The surface of the RNA-binding protein PNO1 that this binder covers consists of a helix bearing hydrophobic side chains, the edge of a neighbouring sheet and the loops around them. The binder is a 70-residue miniprotein that meets it with two helices and the long loop between them.

Target sequence: MESDTPAEASAAMDCDGNTDTFETVTSKRSHKRTRGAAEEDTVPAKRPQLPALSGDLLTGGSVEMRRVPVPAHRYTPLKENWMKIFTPIVEHLQLQVRFNLKTRNVEIKTCRETSDIAALTRAADFVKAFVLGFQVEDALALIRLDELFLETFDVTDVKPLKGDHLSRAIGRIAGKGGKTKFTIENVTKTRIVLADTKVHILGSFQNIKMARTAICNLILGSPPSKVYGNIRAVASRAAERF

Starting binder sequence: QKEEISEEEFEKAAEKLISMLYFPSYEEKGIWLTPRIIKKIKKLAKEQIEKGDGSYESLIKQLKKLLKKQ

Predicted starting complex, target first:
Amino acid sequence: MESDTPAEASAAMDCDGNTDTFETVTSKRSHKRTRGAAEEDTVPAKRPQLPALSGDLLTGGSVEMRRVPVPAHRYTPLKENWMKIFTPIVEHLQLQVRFNLKTRNVEIKTCRETSDIAALTRAADFVKAFVLGFQVEDALALIRLDELFLETFDVTDVKPLKGDHLSRAIGRIAGKGGKTKFTIENVTKTRIVLADTKVHILGSFQNIKMARTAICNLILGSPPSKVYGNIRAVASRAAERF
Amino acid sequence: QKEEISEEEFEKAAEKLISMLYFPSYEEKGIWLTPRIIKKIKKLAKEQIEKGDGSYESLIKQLKKLLKKQ
């Protein structure tokens, strides 16, 4: 009796298939850094963030396709959550989707039922957020809401750290038992994923700015209590008049 | 064994089975999941409940026939 039954999937729900997910960052308490690395981006090369018209505008309807690569350590989470992922893409956005095991891509394309070409980009962003390590429930917001964004930056772009110093900086962002990250998420109303040296933040534009500033200050060496005070003060002023 | 399963519960089980069947295990590519195929599978599950044939084996056979037409 060798089928992929739901019972077998259930029994494997304790799967440790979070193969090397960076959400379990080995948290080492790190020492402060005092560089103002965030200011180095004041003169970035002027590059278009995105073309105003990417290639997803009207190509005759036959081959509007997106491919989202899935790294090996995300394959098992993708399989376990496959229904939660394909359902909004197929039923709500009226697209078609499959997983191509040979290329390890989630492939999404339009079909006859598709009425909104922009849906293709939203579906791809949703899958990308899941692949980066966000839970499905958090990534779904990218489909449901128009004003949510995903921002990524590298810890080393804030401060050029190597070796143990880099590991300690990443550990400072997570905090003991993940508490620092959890506190920032709650105060700023964001979701944060730490993957290797990268920080991914999901939220509204203003909330991402608050969370990014908090994380940058942690990387630069500010103690967590000062960082919490600063973001709470900013959030309190935003809730008040003017 | 004859248990009264709500139509919604049966449809959810069918969707879960589709998820397991369409995700590739040993093939190079999965099958394209389209709105039409999902609608057909839900219709098939509803018809099985209405006929009183709620066995999972019958549903699985019907789903496998549908998937081969891909």

All structures and binding effects here come from computer modelling, not from measurement. Each mutant is built on the current lead, initially the starting binder, and compared with it.

What comes of tryptophan in place of Tyr22, a binder loop residue that only grazes target Trp82? Predicted binding is about the same, and the mutation is not kept. The larger ring lies against target Leu78, Lys79, Trp82 and Phe99, but binder Ser19 loses its contacts, so the two effects may cancel.

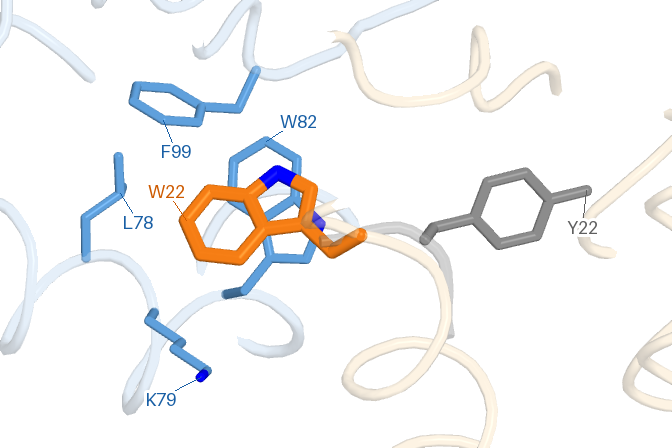
Tryptophan (orange) in place of Tyr22 (gray), with target Leu78, Lys79, Trp82 and Phe99 (blue). Here and below, any dashes link polar atoms that lie close in one sampled model; only those that persist from model to model count as bonds in the text.

Binder Glu15, in the first helix, rests on target Met83 near the like-charged Glu91, while binder Leu33, in the loop, touches target Trp82, Phe86 and Val97. What if alanine stands in place of Glu15 and tyrosine in place of Leu33? The prediction hardly moves, and the lead stays. Alanine removes the charge clash but most of the Met83 contact too. Tyrosine retains Trp82, Phe86 and a backbone hydrogen bond to Val97, perhaps doing much the same job as leucine.

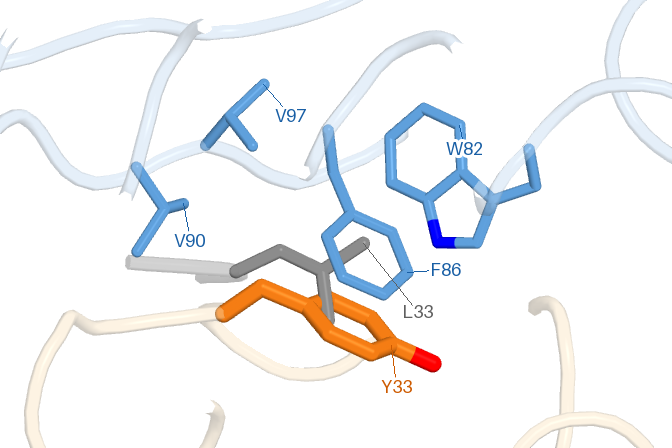
Tyrosine in place of Leu33, with target Trp82, Phe86, Val90 and Val97.

In the binder's loop, Trp32 spreads across target Met65, Gln96 to Arg98 and Glu107 to Lys109. How does glutamine in place of Trp32 fare? It brings a predicted loss. Glutamine hydrogen-bonds to target Gln96 and Arg98 but gives up the rest of the patch, suggesting that these polar bonds cannot replace a broad aromatic face.

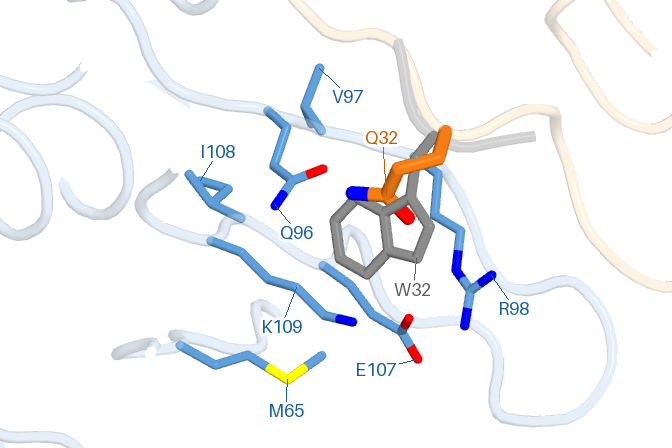
Glutamine in place of Trp32, with target Met65, Gln96 to Arg98 and Glu107 to Lys109.

What about alanine in place of Pro35, which sits in the binder's second helix against target Val90, Gln94, Cys111 and Glu113? The result is a predicted loss, and proline stays. Alanine only brushes Val90, and binder Ser19 comes away from target Met83. The reduced packing may be what costs this version of the binder.

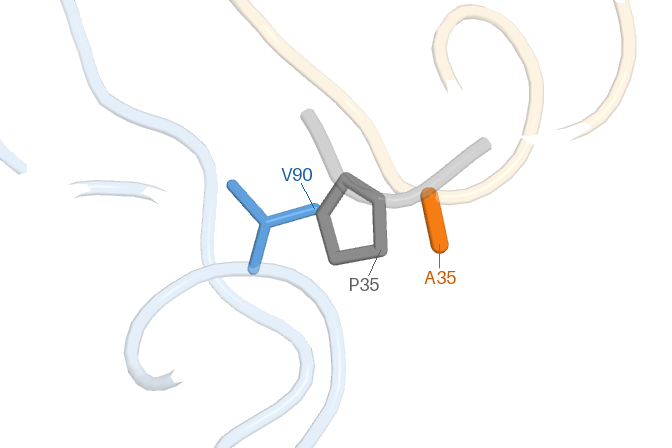
Alanine in place of Pro35, with target Val90.

Ser19, in the binder's first helix, touches target Met83 and Phe86 and hydrogen-bonds to the Met83 backbone. What does arginine in place of Ser19 do? Neither gain nor loss is predicted, so the lead is unchanged. Arginine trades those contacts for a hydrogen bond to the backbone of target Glu80, apparently an even exchange.

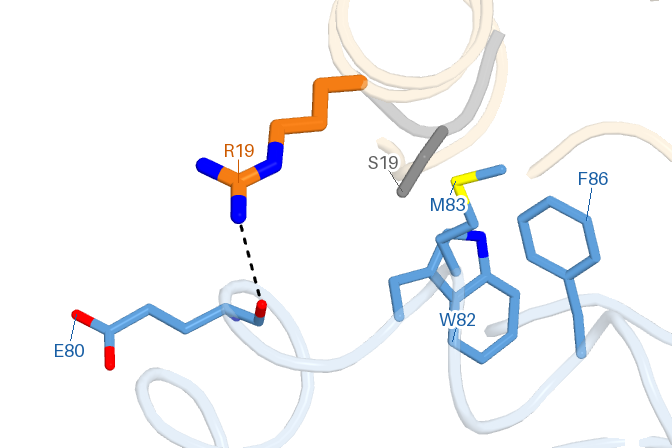
Arginine in place of Ser19, with target Glu80, Trp82, Met83 and Phe86.

How does the same helix respond to proline in place of Lys16, a residue in marginal contact with target Met83? The mutant is predicted to be level with the current lead and is set aside. Proline makes no lasting target contact, and binder Ser19 loses its hold on Met83. Proline usually strains a helix, and the contacts do not explain why it is tolerated here.

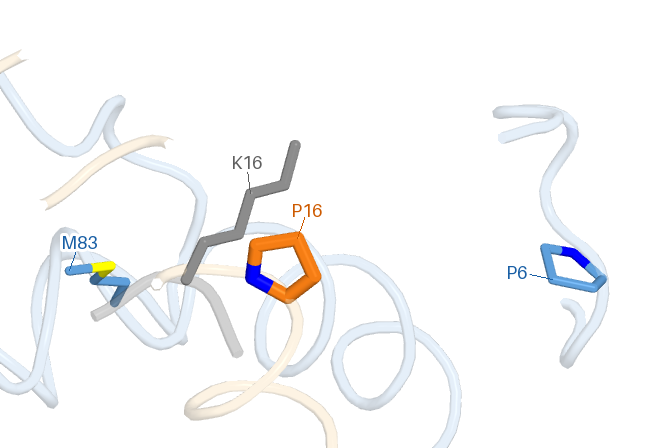
Proline in place of Lys16, with target Pro6 and Met83.

From the binder's second helix, Ile38 leans on target Val90 and Glu91. What happens with tryptophan in place of Ile38? A predicted gain makes this mutant the current lead. Tryptophan keeps both contacts, extends to target Met83 and Phe86, and hydrogen-bonds to Glu91. Its large ring probably covers the hydrophobic face of the target helix more fully, while its NH suits the acid alongside.

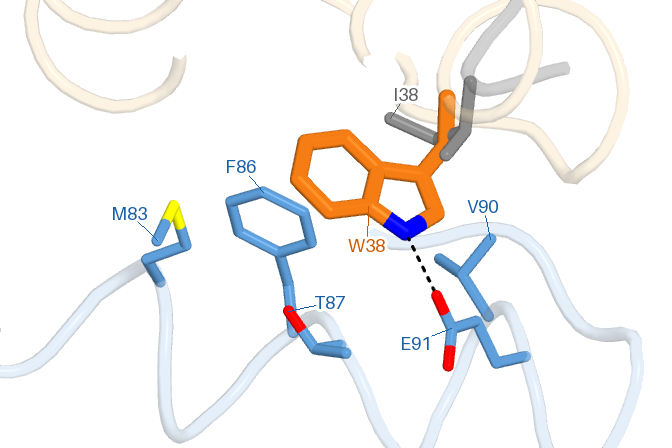
Tryptophan in place of Ile38, with target Met83, Phe86, Thr87, Val90 and Glu91.

In this lead, binder Ser19 has no persistent contact with the target. What does arginine in place of Ser19 do now? This time there is a predicted loss. Arginine merely skims target Lys79, and binder Tyr22 leaves target Arg98. The earlier bond to target Glu80 is absent, so there may be nothing to offset the cost of accommodating a long side chain.

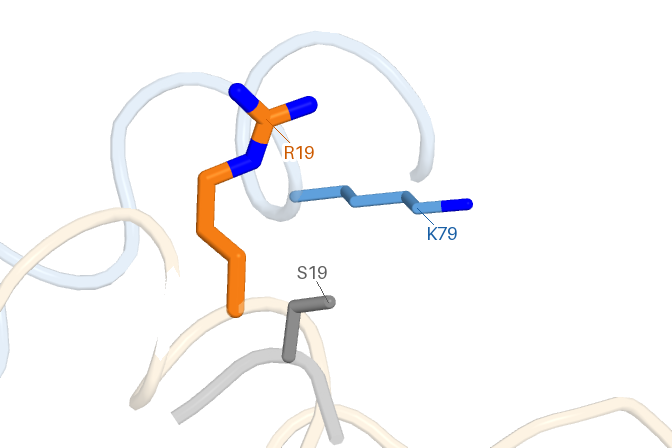
Arginine in place of Ser19, with target Lys79.

What follows from glutamine in place of Trp38, the binder residue now spanning target Met83, Phe86, Val90 and Glu91? The predicted loss is large, and tryptophan stays. Glutamine still touches Val90 and hydrogen-bonds to Glu91, but it misses Met83 and Phe86. This points to hydrophobic coverage, more than the hydrogen bond, as tryptophan's contribution.

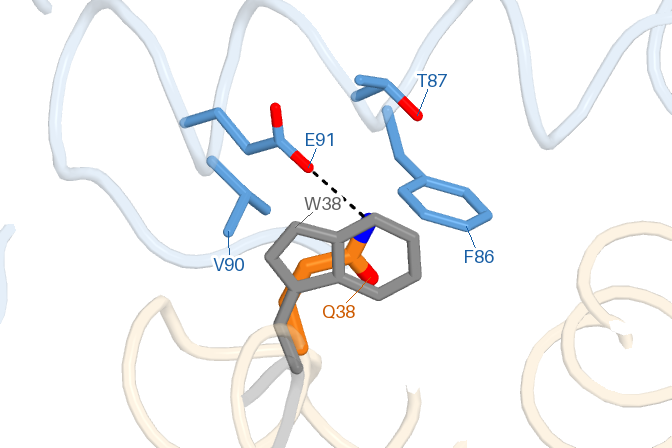
Glutamine in place of Trp38, with target Phe86, Thr87, Val90 and Glu91.

Binder Pro35 still meets target Val90, Gln94, Cys111 and Glu113, and Lys42, further along the same binder helix, forms a salt bridge with target Glu91. How do valine in place of Pro35 and glutamate in place of Lys42 fare together? They produce a large predicted loss. Valine scarcely reaches Val90, and glutamate sets a negative charge beside Glu91. Turning attraction into repulsion is a plausible cause, but the two mutations' shares cannot be separated.

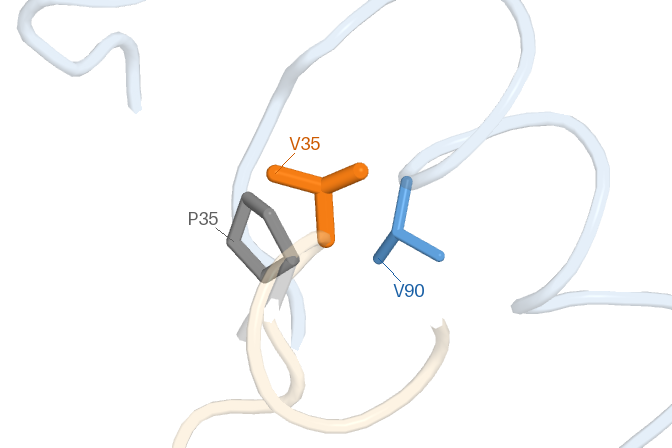
Valine in place of Pro35, with target Val90.

What is the effect of aspartate in place of Phe23, a binder loop residue that lies against target Lys79 and Leu101 in the current lead? The answer is a predicted gain, and the mutation is carried forward. Aspartate has no stable target partner, so the contacts do not explain the result. A charged side chain may simply suit this stretch of loop.

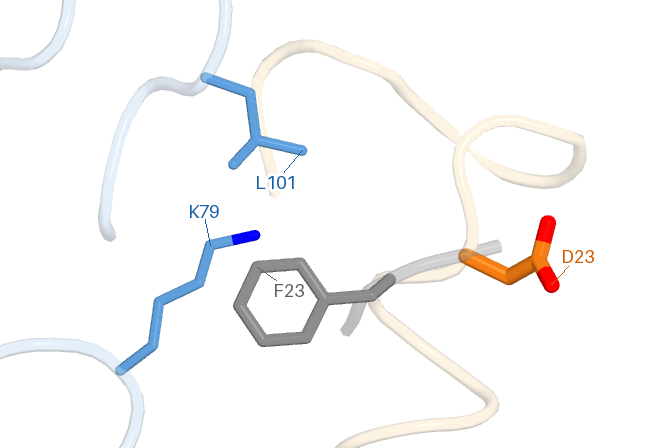
Aspartate in place of Phe23, with target Lys79 and Leu101.

Binder Pro35 retains its four target neighbours, whereas Ser55, in a later binder loop, has no regular contact. What if alanine in place of Pro35 is combined with aspartate in place of Ser55? The pair yields a predicted gain, and both enter the current lead. Alanine lightly touches target Val90 and Gln94, and aspartate finds no steady partner. Elsewhere, binder Tyr22 gains a hydrogen bond to the backbone of target Phe99, and the backbones of binder Lys29 and target Leu101 pair up. The loop may be better seated, but neither mutation can be credited alone, especially as alanine by itself gave a predicted loss in the starting binder.

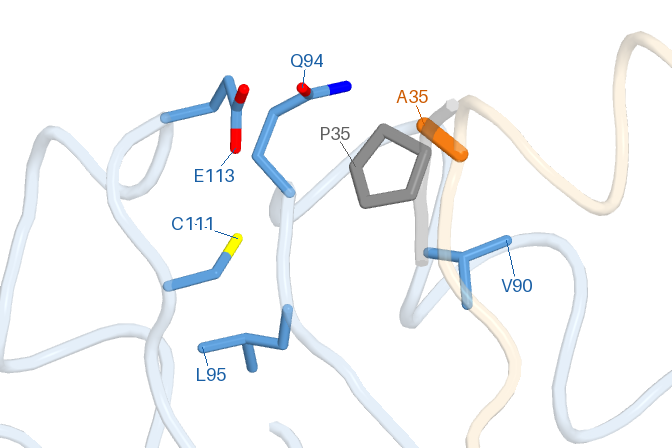
Alanine in place of Pro35, with target Val90, Gln94, Leu95, Cys111 and Glu113.

Binder Leu33 nestles against target Trp82 and Phe86 and shares a backbone hydrogen bond with target Val97. How does isoleucine in place of Leu33 compare? Predicted binding holds steady, and leucine is retained. All three contacts persist, as might be expected from a hydrophobic side chain of equal size.

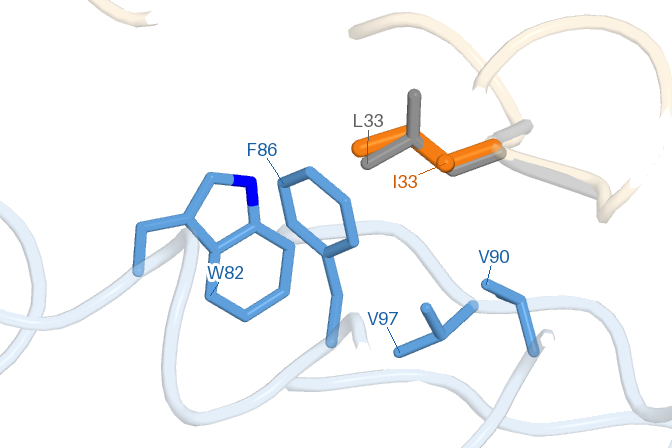
Isoleucine in place of Leu33, with target Trp82, Phe86, Val90 and Val97.

Binder Tyr22 now bonds to the target's Phe99 backbone and touches its Leu101, while Lys46, in the binder's second helix, has no steady contact. What comes of tryptophan in place of Tyr22 with arginine in place of Lys46? A loss is predicted, and neither is kept. Tryptophan reaches target Tyr75, Leu78, Lys79, Trp82, Phe99 and Leu101, swapping the Phe99 hydrogen bond for one to Tyr75, while arginine remains unengaged. Binder Ile18 loses target Met83, however, and binder Lys29 loses target Arg98. As before, the bulky ring may win contacts at its neighbours' expense, though arginine could also contribute.

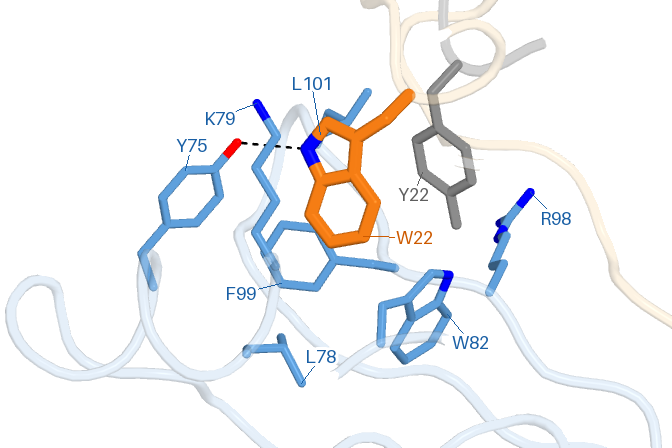
Tryptophan in place of Tyr22, with target Tyr75, Leu78, Lys79, Trp82, Phe99 and Leu101.

And histidine in place of Tyr22, starting from those same contacts with target Phe99 and Leu101? The prediction is essentially unchanged, so tyrosine remains. Histidine rests against both without the hydrogen bond, and binder Pro24 picks up Leu101. The added packing may make up for the missing bond.

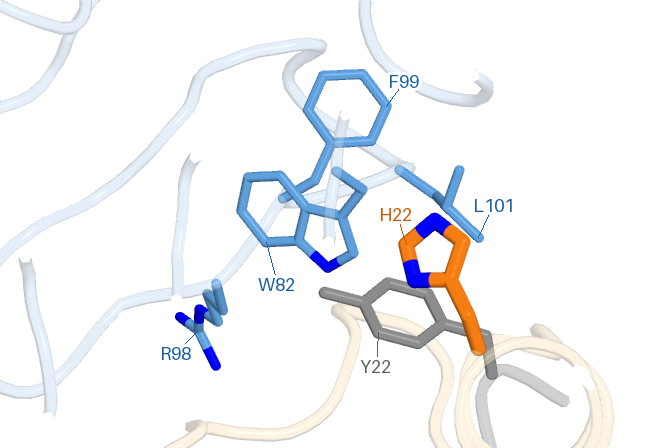
Histidine in place of Tyr22, with target Trp82, Arg98, Phe99 and Leu101.

Ile18, in the binder's first helix, sits on target Met83 and Phe86, and Glu27, in the binder's loop, just reaches target Leu101. What happens with methionine in place of both Ile18 and Glu27? This mutant shows a large predicted loss. Met18 keeps Phe86 but exchanges Met83 for target Trp82, while Met27 remains peripheral. Uncovering Met83 may matter, as may removing a charge from the loop, but the pair does not isolate either.

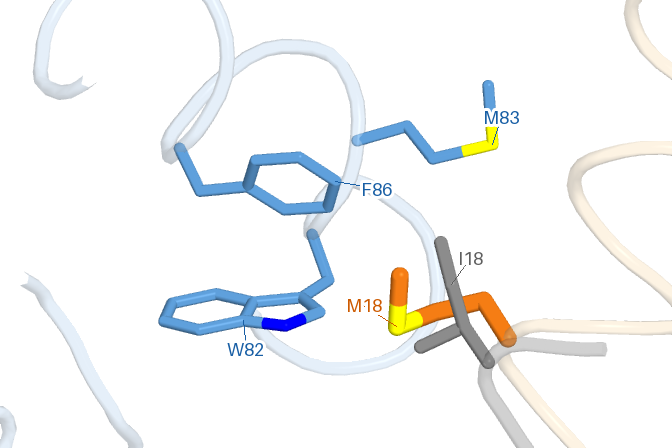
Methionine in place of Ile18, with target Trp82, Met83 and Phe86.

The best design overall carries aspartate in place of Phe23, alanine in place of Pro35, tryptophan in place of Ile38 and aspartate in place of Ser55. It shows a large predicted gain over the start, and its interface is modelled with confidence.

Final binder sequence: QKEEISEEEFEKAAEKLISMLYDPSYEEKGIWLTARIWKKIKKLAKEQIEKGDGDYESLIKQLKKLLKKQ

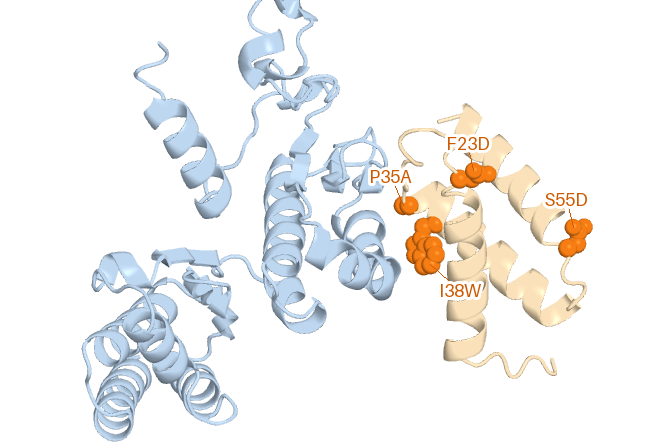
The final complex, with PNO1 in pale blue, the binder in pale orange and the side chains that differ from the start as orange spheres.

The predictions favor a binder with two broad aromatic anchors: Trp32 on the target's sheet, and Trp38 across target Met83, Phe86, Val90 and Glu91. Binder position 33 pairs its backbone with target Val97 and covers target Trp82 and Phe86, for which leucine and isoleucine serve about equally. Evidence from paired mutations also supports keeping binder Ile18 over target Met83 and Phe86, and the positive binder Lys42 beside target Glu91. In the binder's loop, tyrosine or histidine suffices at position 22, and aspartate is preferred to phenylalanine at 23.

The predictions argue against shrinking either anchor to glutamine and, less certainly, against placing an acid next to target Glu91. Extra bulk at binder positions 19 and 22 brings no predicted gain, even when it adds contacts. Alanine at binder position 35 is favored only in the design that also carries Asp23, Trp38 and Asp55, so it should not be assumed to help elsewhere.